Researcher: The target is a stress responsive protein from Planctomycetota, possibly a single domain of it, and the binder is a nanobody.

Target sequence: MLSHAVYFTMKDKGSIKSLIESCRTHLTNHPGVLSFAVGTCASEYDRQVNDRDFDVALEIIFESHAAHDTYQTSDRHQQFIADNAEKWAQVRVFDVDVDTLERN

Starting nanobody: QLQLVESGGGLVQAGGSLRLSCTASGSYIFAGWFRQGPGKEREFVAYIWLDTGSTYYADSVKGRFTISRDNAKNTLYLQMNSLKSEDTAVYYCAAFEASRRYSRMVWGKGTRVTVSS

Co-folded model of the target and the binder:
Amino acid sequence: MLSHAVYFTMKDKGSIKSLIESCRTHLTNHPGVLSFAVGTCASEYDRQVNDRDFDVALEIIFESHAAHDTYQTSDRHQQFIADNAEKWAQVRVFDVDVDTLERN
Amino acid sequence: QLQLVESGGGLVQAGGSLRLSCTASGSYIFAGWFRQGPGKEREFVAYIWLDTGSTYYADSVKGRFTISRDNAKNTLYLQMNSLKSEDTAVYYCAAFEASRRYSRMVWGKGTRVTVSS
């Protein structure tokens, strides 16, 4: 089970909404996805330990590394990159081998 | 700092062919071509992934354009065949630069392609 988290900083903050819409269009409904979330920085949490240097976060939990790899090479993921890469000032990626997932 | 230098632009007759080159000064995860026609927004043309060699093309260029890479020269190519007047644009090389902490898109200055009737 793999958690794939991507944090985008946008060149122009006016593009935040269109990036989120593009994530919904191209990055949902992939095989082997257990959880999909996309959103913006919750700036009210501003402790020194909080990293607030991002505009959009994409957080996906895949059932396996194979499901993640299929997603990465998919035509829809390639279209997402093609449509949006010019808008990114920087991107940070965190991949986690998930030990424990608790659902309620 | 990753730098990208395009070359190979010029004037060509409709139906003709042209090959663009882009030399990179460093490593990247994927790279490709965008173009901006007169009075138009910049649009995607093609990408290639270094690790897998996988390619992706805009519908408007599929079957006419081919992206390829020479690993030894760190050079990206765009072979453009069956050129149309609609392909007239400034063509930009772009690469997704990898670093230990974050990655970013890097852009060349562009090379002009003019397709005449």
């Amino acid at each position: 089970m793999l958690s794939h988290a991507v944090y985008f900083t946008m060149k122009d903050k006016g593009s935040i909404k269109s990036l989120i819409e593009s994530c919904r269009t191209h990055l949902t409904n992939h095989p082997g996805v257990l959880s999909f979330a996309v959103g913006t920085c919750a700036s009210e949490y501003d402790r020194q330990v909080n990293d607030r240097d991002f505009d959009v976060a994409l957080e996906i939990i895949f059932e396996s590394h194979a499901a993640h790899d299929t997603y990465q090479t998919s035509d829809r993921h390639q279209q997402f990159i093609a449509d949006n890469a010019e808008k990114w000032a920087q991107v940070r990626v965190f991949d986690v081998d998930v030990d424990t997932l608790e659902r309620n | 700092q990753l730098q990208l230098v395009e070359s190979g632009g010029g004037l060509v007759q409709a139906g003709g062919s042209l090959r663009l080159s882009c030399t990179a000064s460093g490593s990247y995860i994927f790279a490709g071509w965008f173009r901006q026609g007169p009075g138009k927004e910049r649009e995607f043309v093609a990408y290639i992934w270094l690790d897998t060699g996988s390619t992706y093309y805009a519908d408007s260029v599929k079957g006419r354009f081919t992206i390829s890479r020479d690993n030894a020269k760190n050079t990206l190519y765009l072979q453009m065949n069956s050129l149309k007047s609609e392909d007239t644009a400034v063509y930009y090389c772009a690469a997704f630069e990898a670093s230990r902490r974050y990655s970013r898109m890097v852009w060349g200055k562009g090379t002009r392609v003019t397709v005449s009737s």

How does the starting design sit on the target?

Modeller: All the structures and effects on binding here are computed predictions, plausible but unmeasured. Numbering runs sequentially along each chain and follows no antibody scheme.

The nanobody covers a helix and a neighbouring strand. Along the target's helix, binder Phe30 rests on Ile81, Phe44 on Ala82, and Tyr47 on both. Binder Trp49 lies against Ile81 and hydrogen bonds to Gln78, while Tyr56 meets Gln78 and Gln79, with a hydrogen bond to the latter. Further along, binder Met105 touches Ala85 and Trp107 touches Glu86.

On the strand side, binder Phe96 sits against target Val91 and the loop residue Trp88. Binder Tyr102 lies across Gln90 and Arg92, and Ser103 forms a backbone-to-backbone hydrogen bond with Val91.

Researcher: In the first round, what does Y56V do to binding?

Modeller: It is predicted to strengthen binding. Valine keeps the contact with target Gln78 but gives up the tyrosine's packing and hydrogen bond with Gln79. Elsewhere, binder Phe30 gains a contact with target Ala85 and binder Phe34 with Glu86, though binder Arg42 comes near the likewise positive target Lys11. The smaller side chain may let the nanobody settle better along the helix, outweighing an exposed hydrogen bond. This variant becomes the working design.

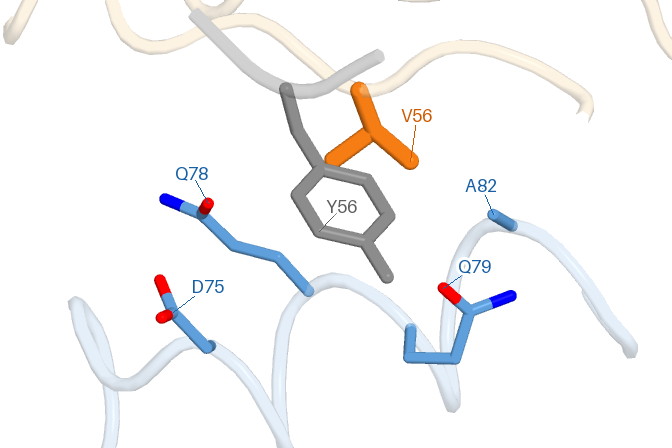
Y56V beside target Gln78 and Gln79, with the old side chain in gray, the new one in orange and target residues in blue. Throughout, dashed lines are the polar contacts of just the one model drawn; the text goes by what most predictions agree on, which may be fewer bonds.

Researcher: Is binding preserved in the variant with R101G and Y102P?

Modeller: Preserved and improved, in the prediction. Binder Arg101 only grazes target Arg92, and the glycine replacing it only grazes Val91. Binder Tyr102 rests on Gln90 alone in the working design, whereas proline reaches both Gln90 and Arg92. A compact nonpolar ring may suit the carbon stems of those side chains, and removing a positive charge near Arg92 could also help. The two effects can't be separated, and both edits are carried forward.

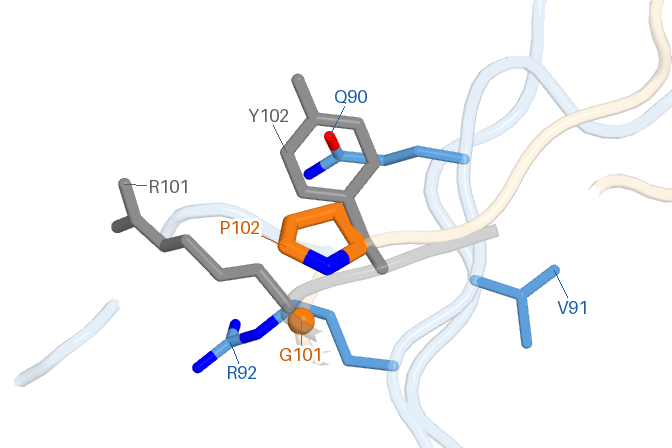
R101G and Y102P beside target Gln90, Val91 and Arg92.

Researcher: Could you check whether F30L gives the target a stronger partner than the working design?

Modeller: No, the prediction is a much weaker one. Binder Phe30 spans target Ile81 and Ala85, one helical turn apart, while leucine just brushes Ile81. Leucine is still hydrophobic, so the ring's reach and flat shape probably matter. Phe30 stays.

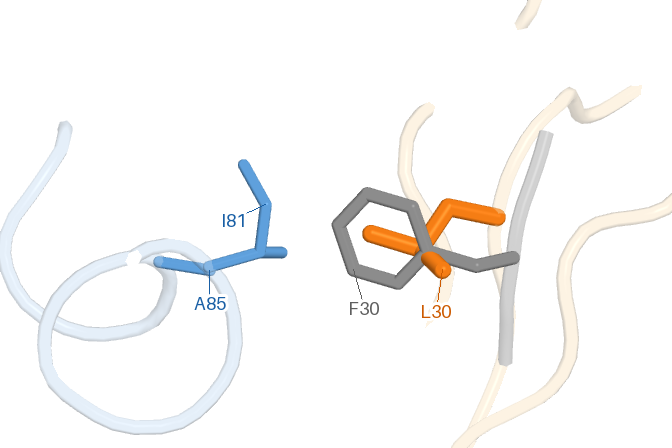
F30L beside target Ile81 and Ala85.

Researcher: What does P102N do to binding?

Modeller: It sharply weakens predicted binding. Asparagine keeps the binder's contact with target Gln90 but loses Arg92. A short polar amide may cover this face of the strand less well than proline's nonpolar ring. The working design keeps Pro102.

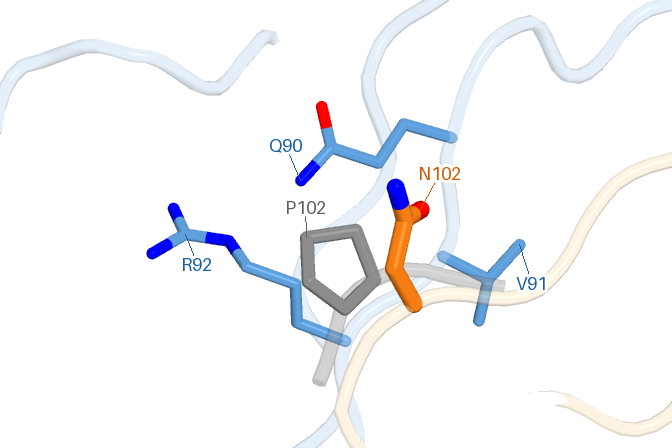
P102N with target Gln90, Val91 and Arg92.

Researcher: Is binding preserved with F96A?

Modeller: No, it is predicted to fall greatly. Binder Phe96 presses against target Trp88 and Val91, and alanine's methyl group is presumably too small to fill that hydrophobic space. The variant has no reliable placement on the target, so its new contacts are unknown. Phe96 is retained.

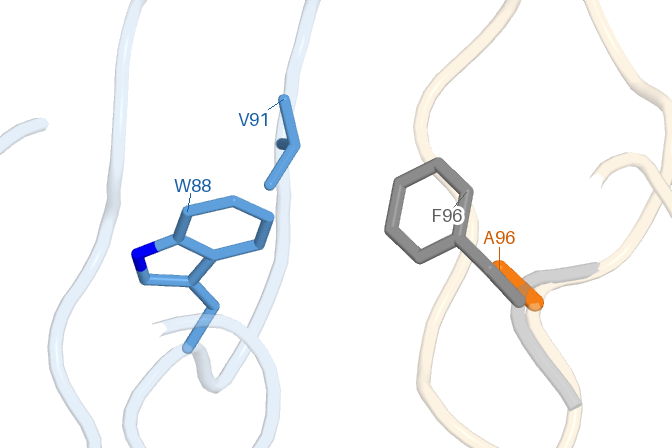
F96A laid onto the earlier design's pose, near target Trp88 and Val91.

Researcher: Does Y47L give the target a stronger partner?

Modeller: Yes, a stronger one as modelled. Binder Tyr47 touches target Ile81 and Ala82, while leucine touches only Ala82, so the contacts alone don't explain the gain. Perhaps a smaller aliphatic side chain fits more comfortably against the helix. Leu47 joins the working design.

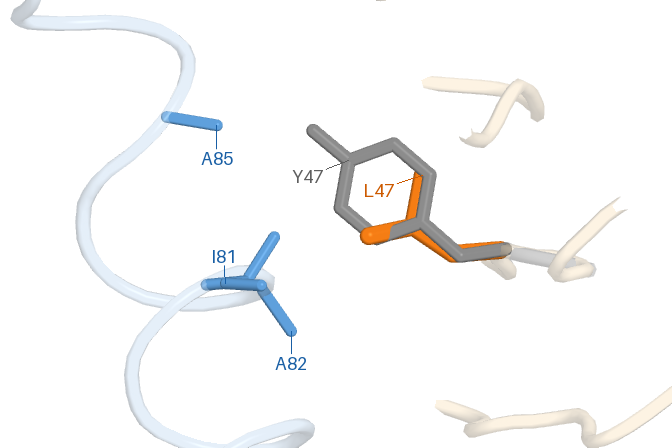
Y47L beside target Ile81, Ala82 and Ala85.

Researcher: What do V56Q and G101V do together?

Modeller: They weaken predicted binding severely. In the working design, binder Val56 now only skims target Gln78, Gln79 and Ala82, and Gly101 skims Val91. With both edits, the nanobody can't be placed with confidence. Added bulk could crowd either site, or the loop may need glycine's backbone freedom, but this round can't assign the blame. Neither edit is kept.

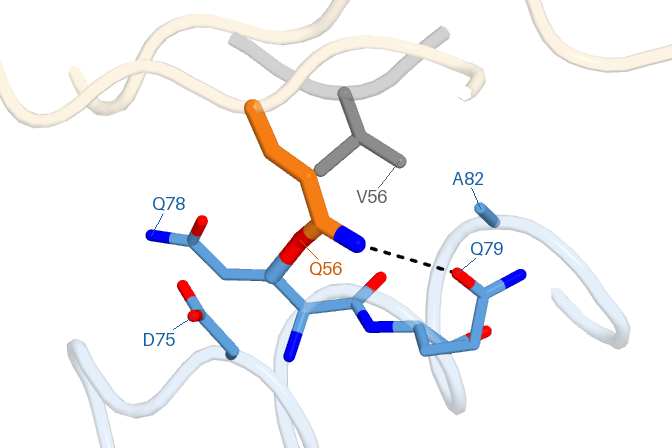
V56Q near target Gln78, Gln79 and Ala82.

Researcher: Does the F30H variant preserve binding?

Modeller: No, modelled binding is much reduced. Phenylalanine's contacts with target Ile81 and Ala85 give way to an uncertain pose. Histidine is flat too, but smaller and more polar, which probably suits this nonpolar patch poorly. The working design is unchanged.

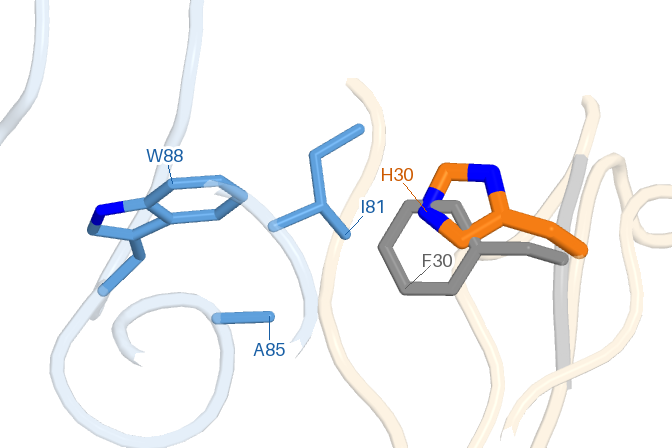
F30H laid onto the earlier design's pose, near target Ile81, Ala85 and Trp88.

Researcher: Would L47W make a stronger partner than the working design?

Modeller: No, a far weaker one is predicted. Binder Leu47 rests on target Ala82, and tryptophan adds Ile81, just as tyrosine does. Both aromatic residues touch more of the helix yet fare worse than leucine, which suggests that bulk here disturbs the fit of the surrounding interface. Leu47 stays.

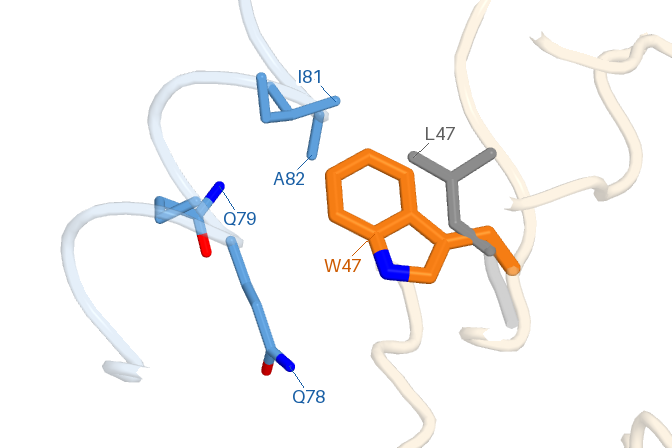
L47W beside target Ile81 and Ala82.

Researcher: What happens to binding with W49T and T55Q?

Modeller: It drops steeply in the prediction. Binder Trp49 lies against target Gln78 and Ile81, whereas threonine offers only a hydrogen bond to Gln78. Binder Thr55 grazes Gln78, and glutamine there finds no lasting contact. Binder Thr52 picks up target Thr73, but Leu47 loses Ala82, suggesting a shift along the helix. Losing the broad indole ring is a plausible cause, though the edits aren't tested apart. Both are dropped.

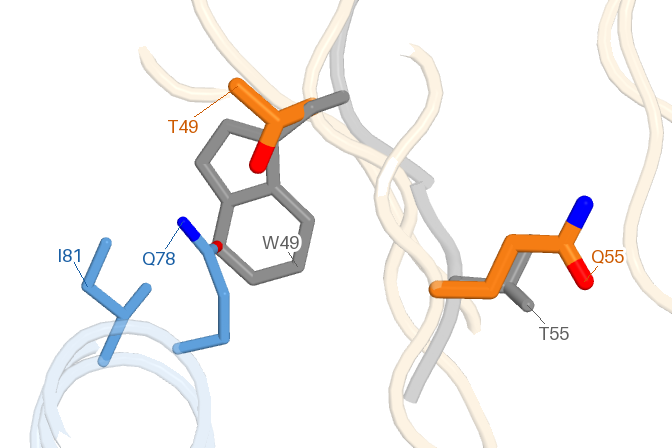
W49T and T55Q with target Gln78 and Ile81.

Researcher: Is binding preserved with P102I and S103L?

Modeller: No, it is expected to be far weaker. Binder Ile102 touches target Gln90 but lacks proline's contact with Arg92. Binder Leu103 keeps the backbone hydrogen bond to Val91 and adds packing against it. The larger side chains may change how the loop lies along the strand, but this round alone can't say which matters. Neither is carried forward.

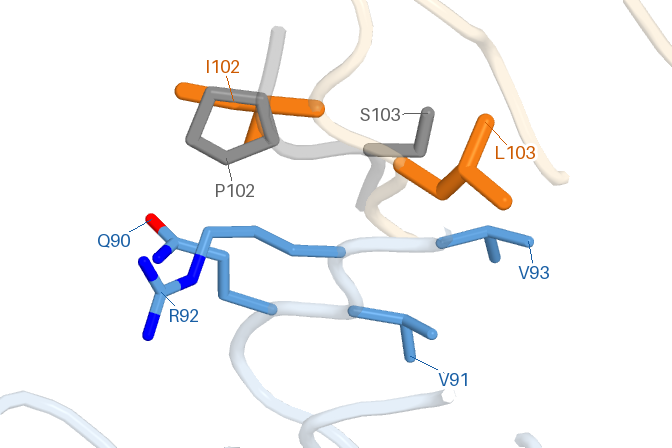
P102I and S103L along target Gln90, Val91, Arg92 and Val93.

Researcher: Could you check whether F30E with W49F makes a stronger partner?

Modeller: No, it is modelled as a much weaker one. Binder Phe30 and Trp49 together cover target Gln78, Ile81 and Ala85, and the variant has no dependable pose. Glutamate would bring a charge to a nonpolar patch, while phenylalanine offers less surface than tryptophan. Either could hurt, and the working design takes neither.

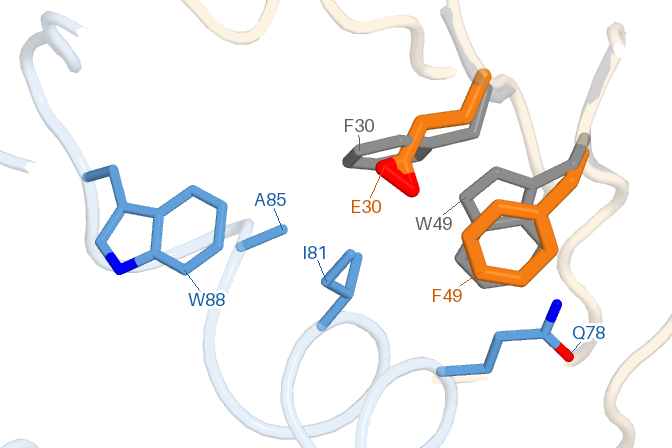
F30E and W49F laid onto the earlier design's pose, near target Gln78, Ile81, Ala85 and Trp88.

Researcher: What do S103Y and R104N do to binding?

Modeller: They are predicted to weaken it greatly. Binder Tyr103 retains the backbone hydrogen bond to target Val91 and reaches Val93. Binder Arg104 lightly touches Ala89 and Gln90, and asparagine keeps only the light touch on Ala89. Those modest changes don't account for so large a loss. Bulk at position 103 is a suspect, as with leucine, but again there is a second edit. Both are set aside.

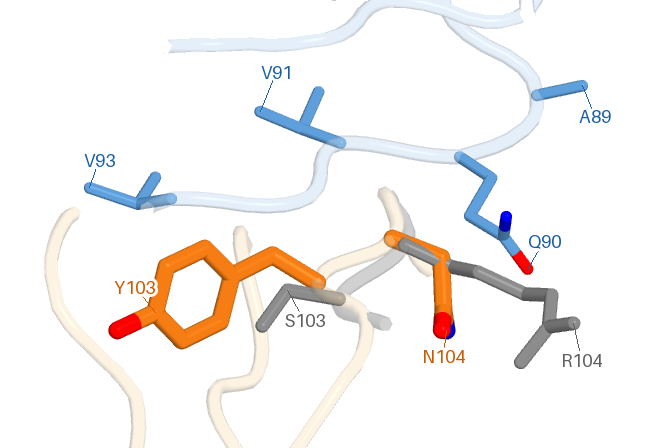
S103Y and R104N beside target Ala89, Gln90, Val91 and Val93.

Researcher: Does binding hold up with L47Y and S103A?

Modeller: No, predicted binding is reduced. Binder Tyr47 regains target Ile81 alongside Ala82, and Ala103 keeps serine's backbone bond to Val91. L47Y undoes an earlier favorable edit and could explain the decline, so alanine's own effect remains unclear. Leu47 and Ser103 stay.

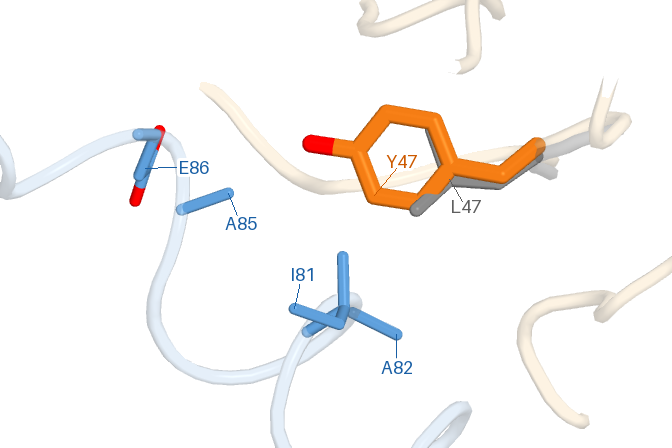
L47Y with target Ile81, Ala82, Ala85 and Glu86.

Researcher: Does P102I alone give the target a stronger partner?

Modeller: No, a roughly equivalent one in the prediction. Like proline, isoleucine lies across target Gln90 and Arg92, so a nonpolar side chain seems able to serve without proline's ring. This points to S103L as the trouble in the earlier pair, at least when combined with Ile102. With no gain, the working design keeps Pro102.

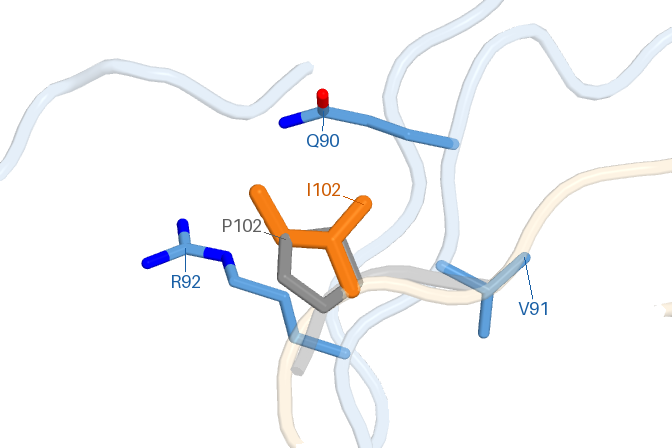
P102I beside target Gln90, Val91 and Arg92.

Researcher: What do F30W and G101M do to binding?

Modeller: They cause a large loss in computed binding. Binder Phe30 fits against target Ile81 and Ala85 and Gly101 just meets Val91, but the variant's placement is too uncertain to give new contacts. Tryptophan may be too large for the patch, or methionine may hinder the loop. The round can't distinguish these, and neither edit is adopted.

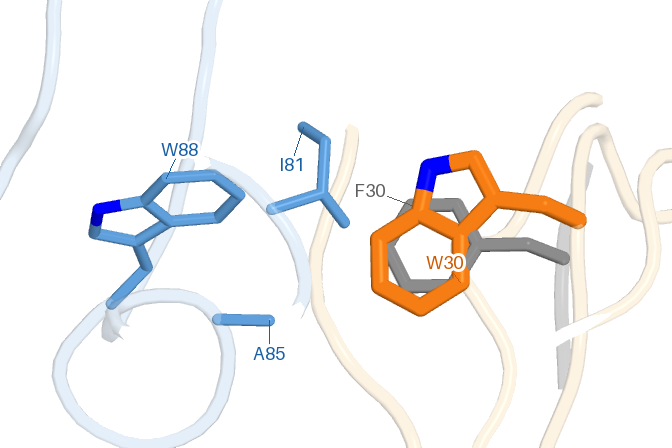
F30W near target Ile81, Ala85 and Trp88.

Researcher: Which design comes out best overall?

Modeller: The one carrying Y47L, Y56V, R101G and Y102P. It is predicted to bind far better than the start, and its interface is modelled with confidence.

Final nanobody: QLQLVESGGGLVQAGGSLRLSCTASGSYIFAGWFRQGPGKEREFVALIWLDTGSTVYADSVKGRFTISRDNAKNTLYLQMNSLKSEDTAVYYCAAFEASRGPSRMVWGKGTRVTVSS

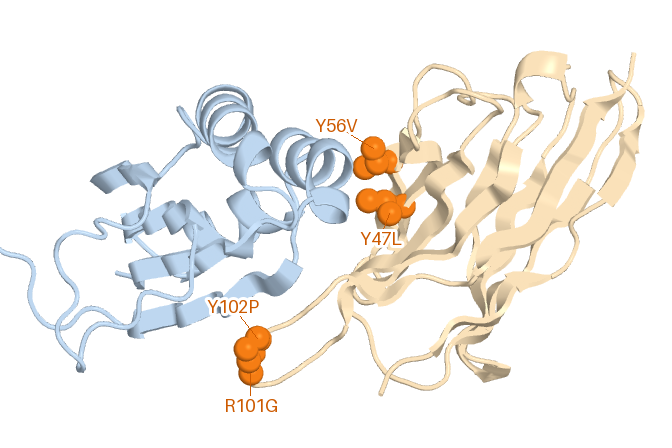
The whole final complex, with the target in pale blue, the binder in pale orange and the side chains that differ from the start as orange spheres.

Researcher: So what does this target want from a binder?

Modeller: The predictions favor a closely fitted, mostly nonpolar surface over the helix and strand. They favor phenylalanine at binder position 30, against target Ile81 and Ala85, and at 96, against Val91. Binder Trp49 appears worth keeping over Gln78 and Ile81, though it is only changed in pairs. Binder Phe34, Phe44, Met105 and Trp107 complete the contact with the helix, but no round tests them.

Smaller aliphatic residues are preferred to tyrosine at binder positions 47 and 56, namely leucine and valine. Along the strand, the predictions favor proline or isoleucine at 102, across target Gln90 and Arg92, and the best design keeps the backbone bond from Ser103 to Val91. Glycine at 101 and a small residue at 103 look safest, on the evidence of paired edits.

The changes to avoid are shrinking Phe30 or Phe96, putting polar residues at 30 or 102, placing large rings at 47 and, probably, adding bulk at 103. An extra contact or hydrogen bond doesn't by itself improve predicted binding here, and the fit of each side chain seems to count for more.